# Side-chain swaps in a minibinder against a Caldilineaceae DUF2442 domain-containing protein

Target sequence: MDRLLHPSSADIAGGYHTADPLTWPPEFVLAVTAVEHVAAHRLRLTFSDGYAREIDFEPFLTSSVHPQIRQFLDLENFLDFRLEDGDLVWGEYELCFAIADLYTGQL

Starting binder sequence: QEEFEEIKEEILEFMEEMLEELEERFEEFKEKYGELDRHLYAMIESHLNRLREIKKQFEGAKDLEKLEIVLKEWKRQAKHFVKQIEIYAQ

Predicted structure:
Amino acid sequence: MDRLLHPSSADIAGGYHTADPLTWPPEFVLAVTAVEHVAAHRLRLTFSDGYAREIDFEPFLTSSVHPQIRQFLDLENFLDFRLEDGDLVWGEYELCFAIADLYTGQL
Amino acid sequence: QEEFEEIKEEILEFMEEMLEELEERFEEFKEKYGELDRHLYAMIESHLNRLREIKKQFEGAKDLEKLEIVLKEWKRQAKHFVKQIEIYAQ
Repeated sequence: MDRLLHPSSADIAGGYHTADPLTWPPEFVLAVTAVEHVAAHRLRLTFSDGYAREIDFEPFLTSSVHPQIRQFLDLENFLDFRLEDGDLVWGEYELCFAIADLYTGQL
Repeated sequence: QEEFEEIKEEILEFMEEMLEELEERFEEFKEKYGELDRHLYAMIESHLNRLREIKKQFEGAKDLEKLEIVLKEWKRQAKHFVKQIEIYAQ
């Protein structure tokens, strides 16, 4: 497992602590730069290229039978999201969507 | 320049090997746990799709700064994939 992540690459970037995706060129690294709660399970995301869109997460949450996903139907849990190096993340990654899916709104 | 290309090719070989293993893990995950939750599986699979995209960007990188940026993204997406497999394989 550790070999597959290429430890020397991690060592090369070890002093590279930027957690701020805004320092990356937009055309090379797409990132979420802002999140606004609109209502219910709808969030408005702004991306590093200036694009913004609103996403309704409720269909994704209701379509799942998995308790670790359905817990986010509770708004208190759903609103406890964070931006981590330009990724929108909940909990211990129970919800974490590839940025291309957020960008297109296709969950 | 020649040293840069040798390092780049070695890392690409690692990326190819890792992608093969992660794809196998995803297929095993689907086989063992079924496809009862297609949205969950699409969310997890999209990280693999992103890794394939990042590998293409790595192939095109022409300087150390871009190479380091692409490698950081690779590590993040591989982490997210592995974490989600671990969570949902319980």

The site consisted largely of target loops: a hydrophobic patch at W24, F28 and V29, a stretch from F60 to I69, the acidic pair D85 and D87, and exposed backbone from Y93 to C96. The 90-residue binder met it mainly with helices 2 and 3.

All structures and binding outcomes here were predicted computationally, not measured. Each mutant was built on and compared with the working design, the best one so far. Residues below belong to the binder unless labelled as the target's.

## The outer surface and the target's F60–I69 stretch

Note on G60E/K62R/K75Q: predicted binding went up. None of these positions, in helix 2, the following loop and helix 3, held a steady target contact before or after. The binder shifted on the target, but the contacts did not explain the gain. This mutant became the working design.

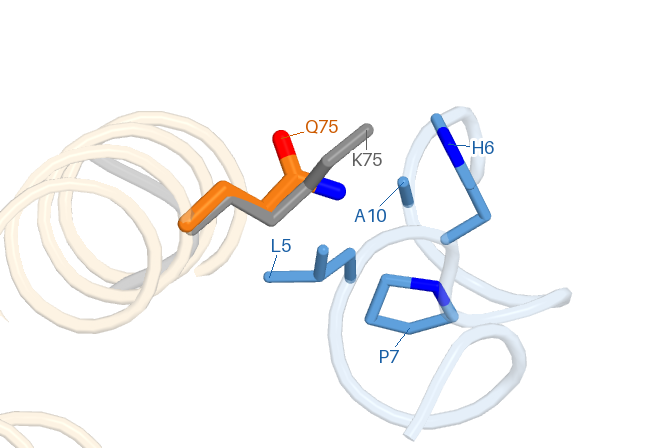
K75Q near target L5, H6, P7 and A10, with the old side chain gray, the new one orange and target residues blue. In every panel, a dashed line is a polar contact in that particular model; a bond that most other predictions lack is treated as absent in the text.

Our model suggested that H39A/S46G/D63R/Y88L enhanced recognition of the target. In helix 2, the smaller A39 still lay against target F60 and S63, while G46 gave up a hydrogen bond to target D101. R63 grazed target F28. L88 kept tyrosine's packing against target H66, I69 and E94, trading a hydrogen bond to target E94 for a backbone one to target H66. D37 also gained a bond to that histidine's backbone. Smaller side chains may have let this edge seat better, though no swap was tested alone. All four were carried forward.

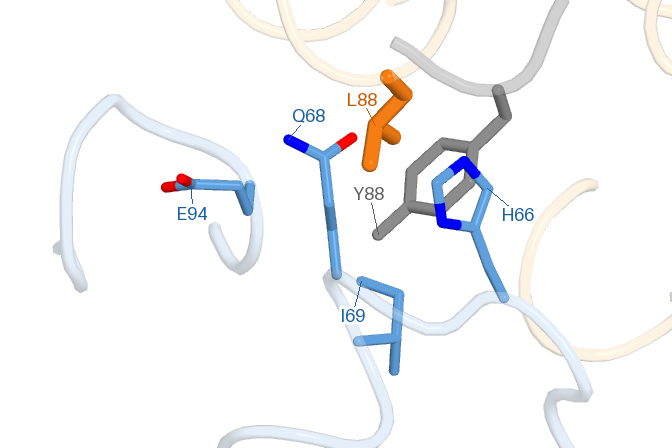
Y88L beside target H66, Q68, I69 and E94.

## Helix 3 and its flanks

For the E21F/I69A/K83P/I87L mutant, modelled binding probably deteriorated. A69 touched target P26 instead of covering target W24, F28 and V29, and L87 lost a backbone hydrogen bond to target Q68. P83 still met target Y93, but proline may have strained helix 3.

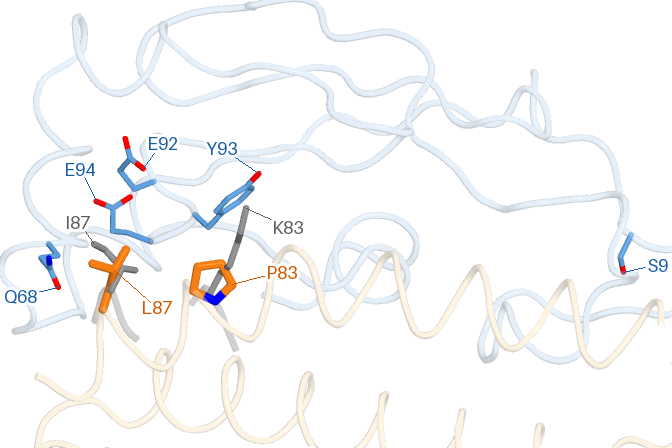
I87L and K83P near target Q68, E92, Y93 and E94.

The R25I/A39T/A42R/R76H mutant's affinity was estimated to be lower than the working design's. H76 replaced a salt bridge to target D87 with a hydrogen bond and no longer reached target P21. T39 gained a hydrogen bond to target S63, while I25 and R42 made no lasting contact. The pose moved, leaving the cause uncertain.

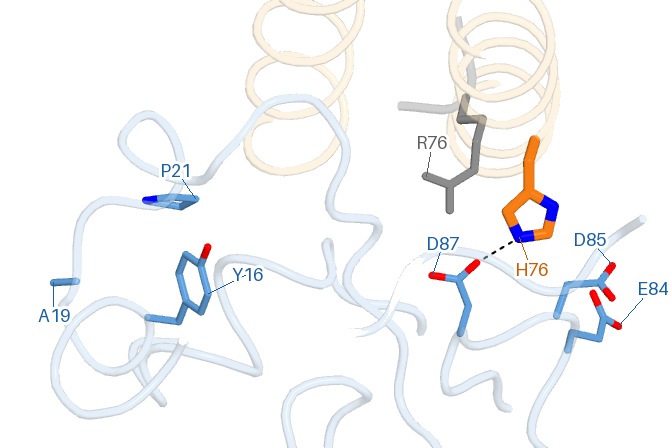
R76H near target P21, D85 and D87.

Note on E17D/R25G/E35V/E86K: predicted binding stayed about level, so the swaps were not kept. Only loop position 35 touched the target, and valine loosened its contact with target V65, apparently at little cost.

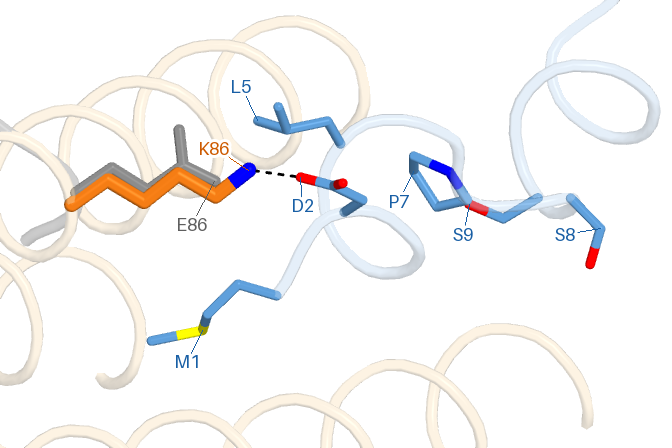
E86K near target L5, P7, S8 and S9.

Our model suggested that M18Q/K66Y/V82A/E86V hindered recognition. Q18, in helix 1, lost contact with target L4, and positions 82 and 86 stayed off the interface. Y66 engaged target T23 and W24 instead of F28, while binder I69 slipped off target W24 and F28. The bulky tyrosine may have displaced it.

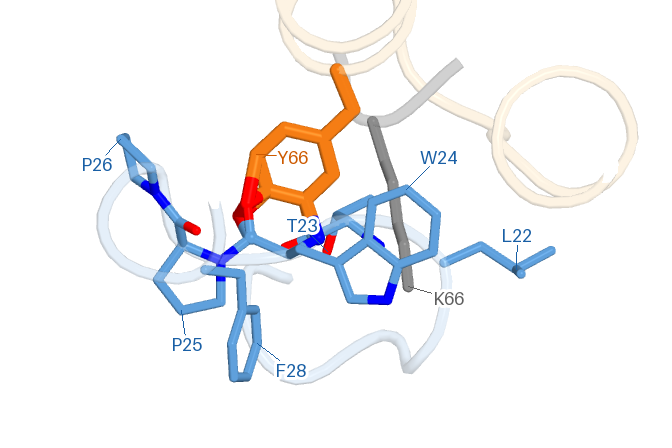
K66Y beside target T23, W24 and F28.

## The target's H66 and Y93–C96 loops

For A39G/Q84N/I87V/L88V, computed binding probably weakened. Every swap shortened a side chain. G39 only brushed target F60, N84 no longer bonded to the target C96 backbone, V87 lost the bond to target Q68, and V88 left target I69 and E94. Lost reach was a plausible cause.

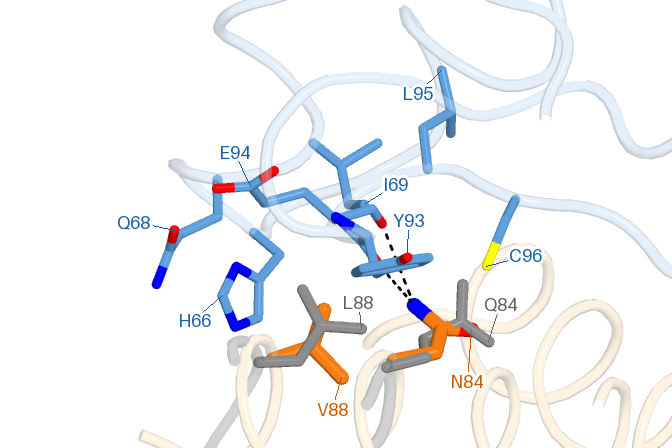
L88V and Q84N near target H66, I69, Y93, E94 and C96.

The affinity of D37N/G46P/K83R was estimated to fall below the working design's. D37, in the loop before helix 2, had hydrogen-bonded to target S64 and the backbone of target V65 and H66; N37 kept none of these bonds. A carboxylate suits a loop offering several donors, which may explain the loss. P46 touched target D101 but could also have distorted helix 2. R83 stayed on target Y93.

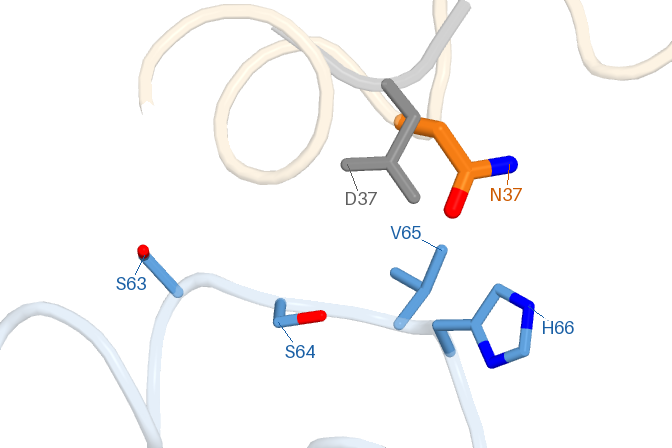
D37N beside target S63, S64, V65 and H66.

Note on L40F/R50S/E53Q/K72R: predicted binding went down sharply. F40 still met target H66 and I69, but nearby D37 lost part of its hold, perhaps through crowding by the ring. S50 lost target I99, Q53 a faint contact with target A100, and R72 target W24, so several losses may have added up.

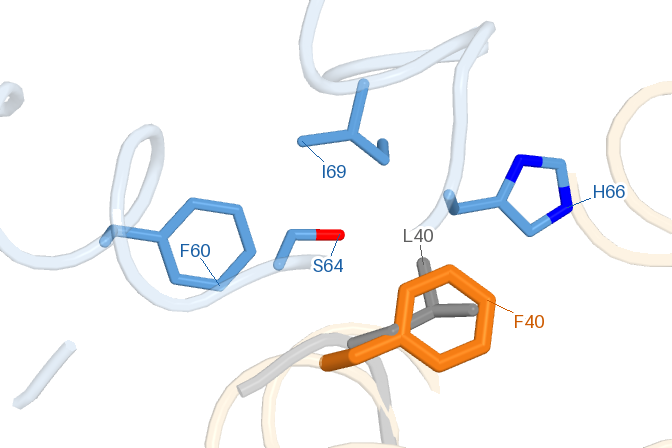
L40F among target F60, S64, H66 and I69.

Our model suggested that E65A/V82I/L88I impaired recognition. I88 kept all of leucine's partners, position 65 only skimmed the target, and position 82 remained out of contact. The binder shifted and M18 left target L4, but the contacts offered no clear explanation.

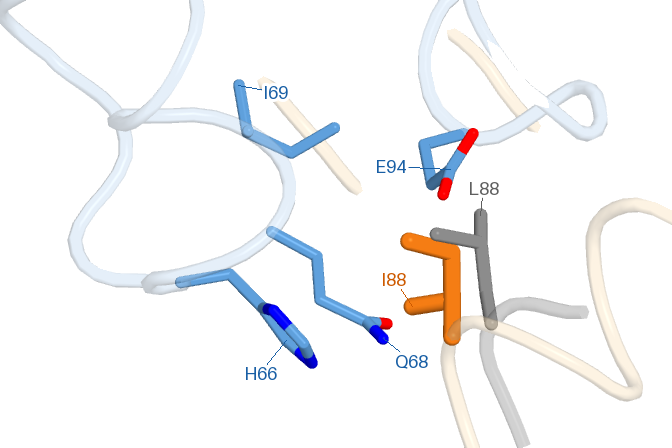
L88I beside target H66, Q68, I69 and E94.

## The target's W24–V29 patch

For Y33L/I69V/Q75I/R76I, modelled binding probably persisted unchanged, and the working design was retained. L33 loosened against target H66, V69 held only V29 of the target patch, and I75 made no steady contact. I76 still lay against target D85 without the salt bridge to target D87, suggesting that the bridge was dispensable.

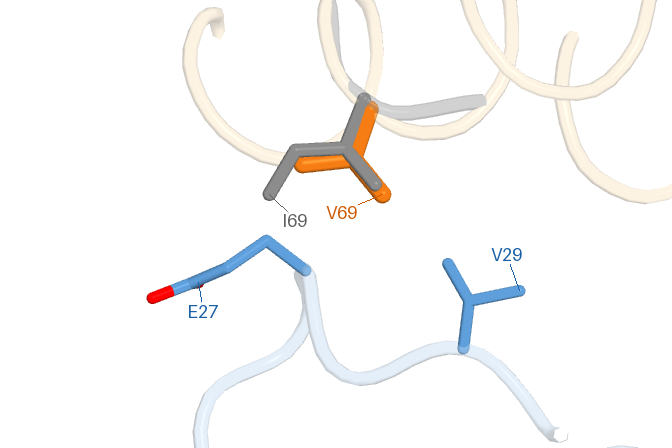
I69V near target E27 and V29, with the old binder laid onto the new pose.

The Y33L/Q57R/E73K/K83F mutant's affinity was estimated to be far lower than the working design's. R57 gained a salt bridge with target E27, and K73 bonded to the target L30 backbone while removing a like-charge pairing with target D87. L33 again loosened, and F83 stayed on target Y93. However, K66 and I69 both left target F28, so lost packing may have outweighed the better charge match.

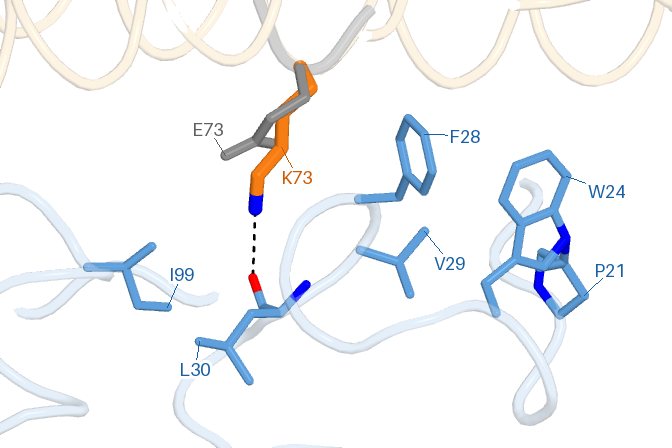
E73K near target W24, F28, V29 and L30.

Note on R25K/K66R/E86D/I87V: predicted binding held roughly steady, and nothing was carried forward. Among these conservative swaps, R66 bonded to the target F28 backbone, while K25 and D86 stayed off the interface. V87 kept target E94 but lost the bond to target Q68, which therefore seemed nonessential.

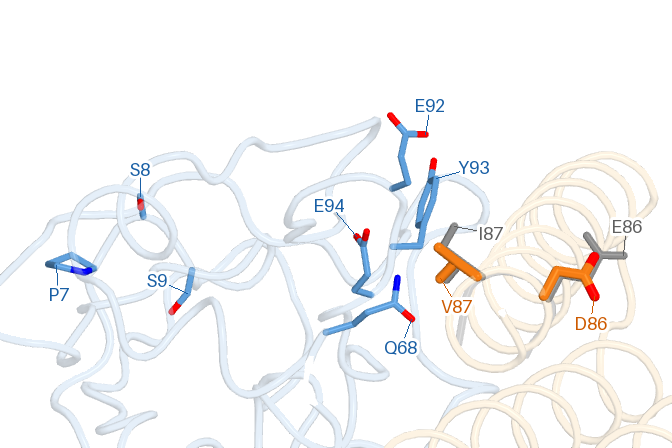
I87V and E86D near target Q68, E92, Y93 and E94.

## The hydrophobic centre and its surroundings

Our model suggested that A42Y/M43F/Q57V/Q84M greatly hindered recognition. Flexible M43 had fitted among target F60, L95, C96 and F97, whereas rigid F43 met only the two phenylalanines. M84 could not replace glutamine's hydrogen bonds to the backbone of target Y93, E94 and C96. V57 lost the bond to target F28, and Y42 found no steady partner. The central changes at 43 and 84 were the likeliest causes, though neither was isolated.

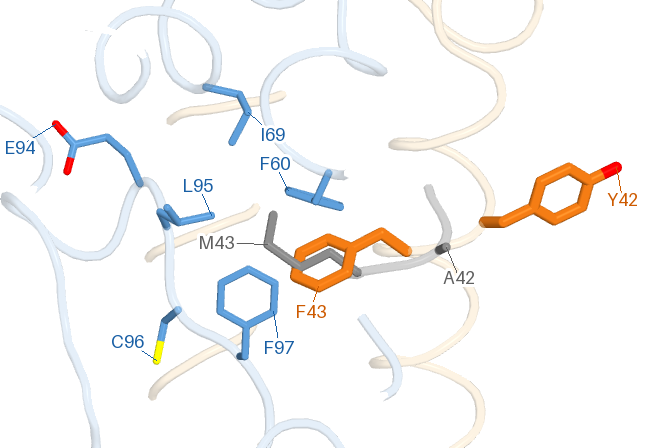
M43F and A42Y near target F60, L95, C96 and F97.

For E21D/R76F/K79E, computed binding probably stayed much the same, so the working design stood. D21 and E79 made no steady contact. F76 rested against target P21, W24 and D85, and this packing may have offset arginine's lost polar bonds.

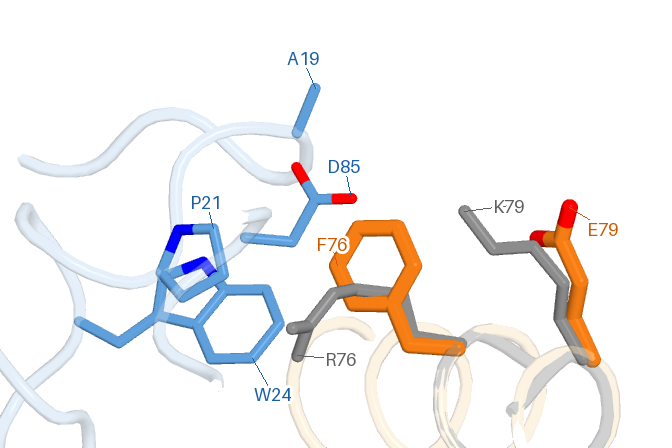
R76F and K79E near target P21, W24 and D85, with the old binder laid onto the new pose.

The affinity of F14N/A39V/E53Q/I69L was estimated to be close to that of the working design, which was kept. N14 lost target L4, V39 added target S64, and Q53 reached target L22. L69 met target E27 and V29, suggesting that another medium-sized aliphatic residue could serve here.

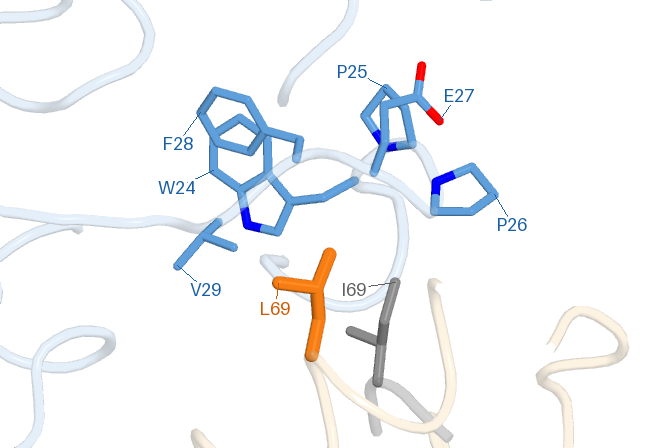
I69L near target W24, E27, F28 and V29.

Note on E35R/L40F/K79R: predicted binding went down. R35 left target V65, and R79 grazed target L5 and H6. F40 again contacted target H66 and I69, but L88 lost its packing against both, consistent with the ring crowding its neighbours.

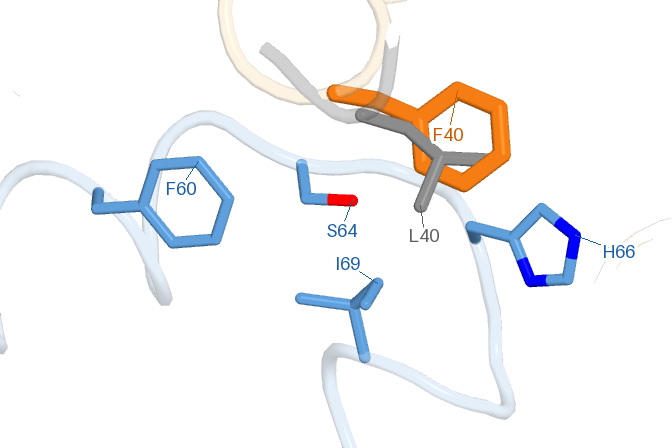
L40F beside target F60, S64, H66 and I69.

Our model suggested that E21R/R50D/K66L/L88A severely weakened recognition. A88 lost target I69 and E94 and scarcely reached target H66, probably leaving a gap. D50 bonded to the target I99 backbone but may have brought unfavorable charge toward target D101. L66 stayed on target F28, and R21 lost a faint contact with target L4.

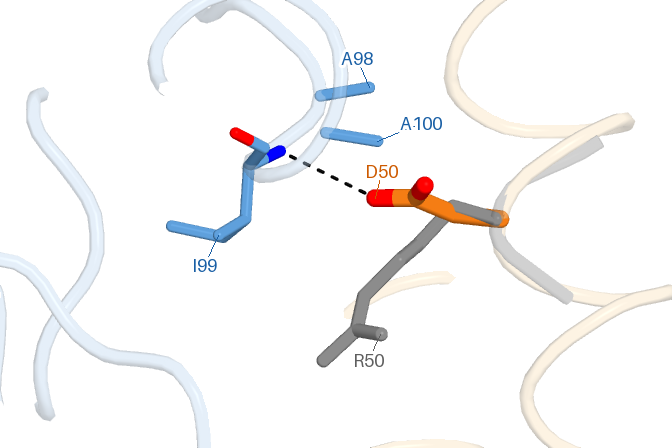
R50D near target A98, I99 and A100, with the old binder laid onto the new pose.

## The whole interface

The best design combined G60E/K62R/K75Q with H39A/S46G/D63R/Y88L. It was predicted to bind far better than the start, with a confidently modelled interface.

Final binder sequence: QEEFEEIKEEILEFMEEMLEELEERFEEFKEKYGELDRALYAMIEGHLNRLREIKKQFEEARRLEKLEIVLKEWQRQAKHFVKQIEILAQ

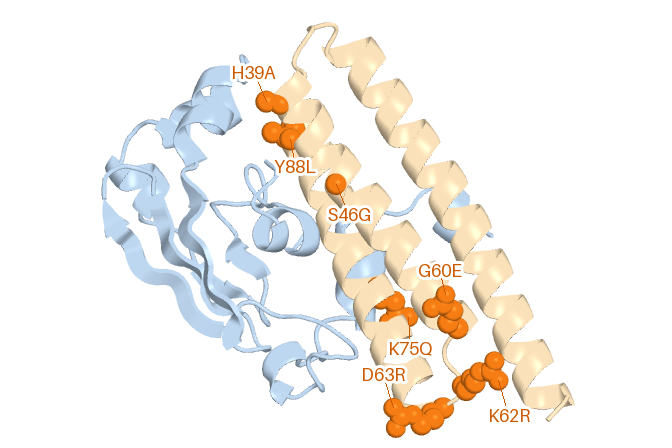
The final complex, with the target pale blue, the binder pale orange and side chains that differ from the start as orange spheres.

Because swaps came in groups, preferences at single positions remained inferences. The predictions favored polar groups that bonded to exposed target backbone: aspartate at 37 and glutamine at 84, alongside the unvaried H47. For packing, they favored methionine at 43 in the hydrophobic centre, leucines at 40 and 88 against target H66 and I69, and arginine at 50 against target I99. Alanine or valine suited 39, and isoleucine, valine or leucine suited 69. Position 76 accepted isoleucine or phenylalanine as well as arginine.

The predictions argued against phenylalanine at 40 or 43, proline within the contact helices, smaller or β-branched residues at 88, and swaps that gave up the hydrogen bonds of D37 or Q84.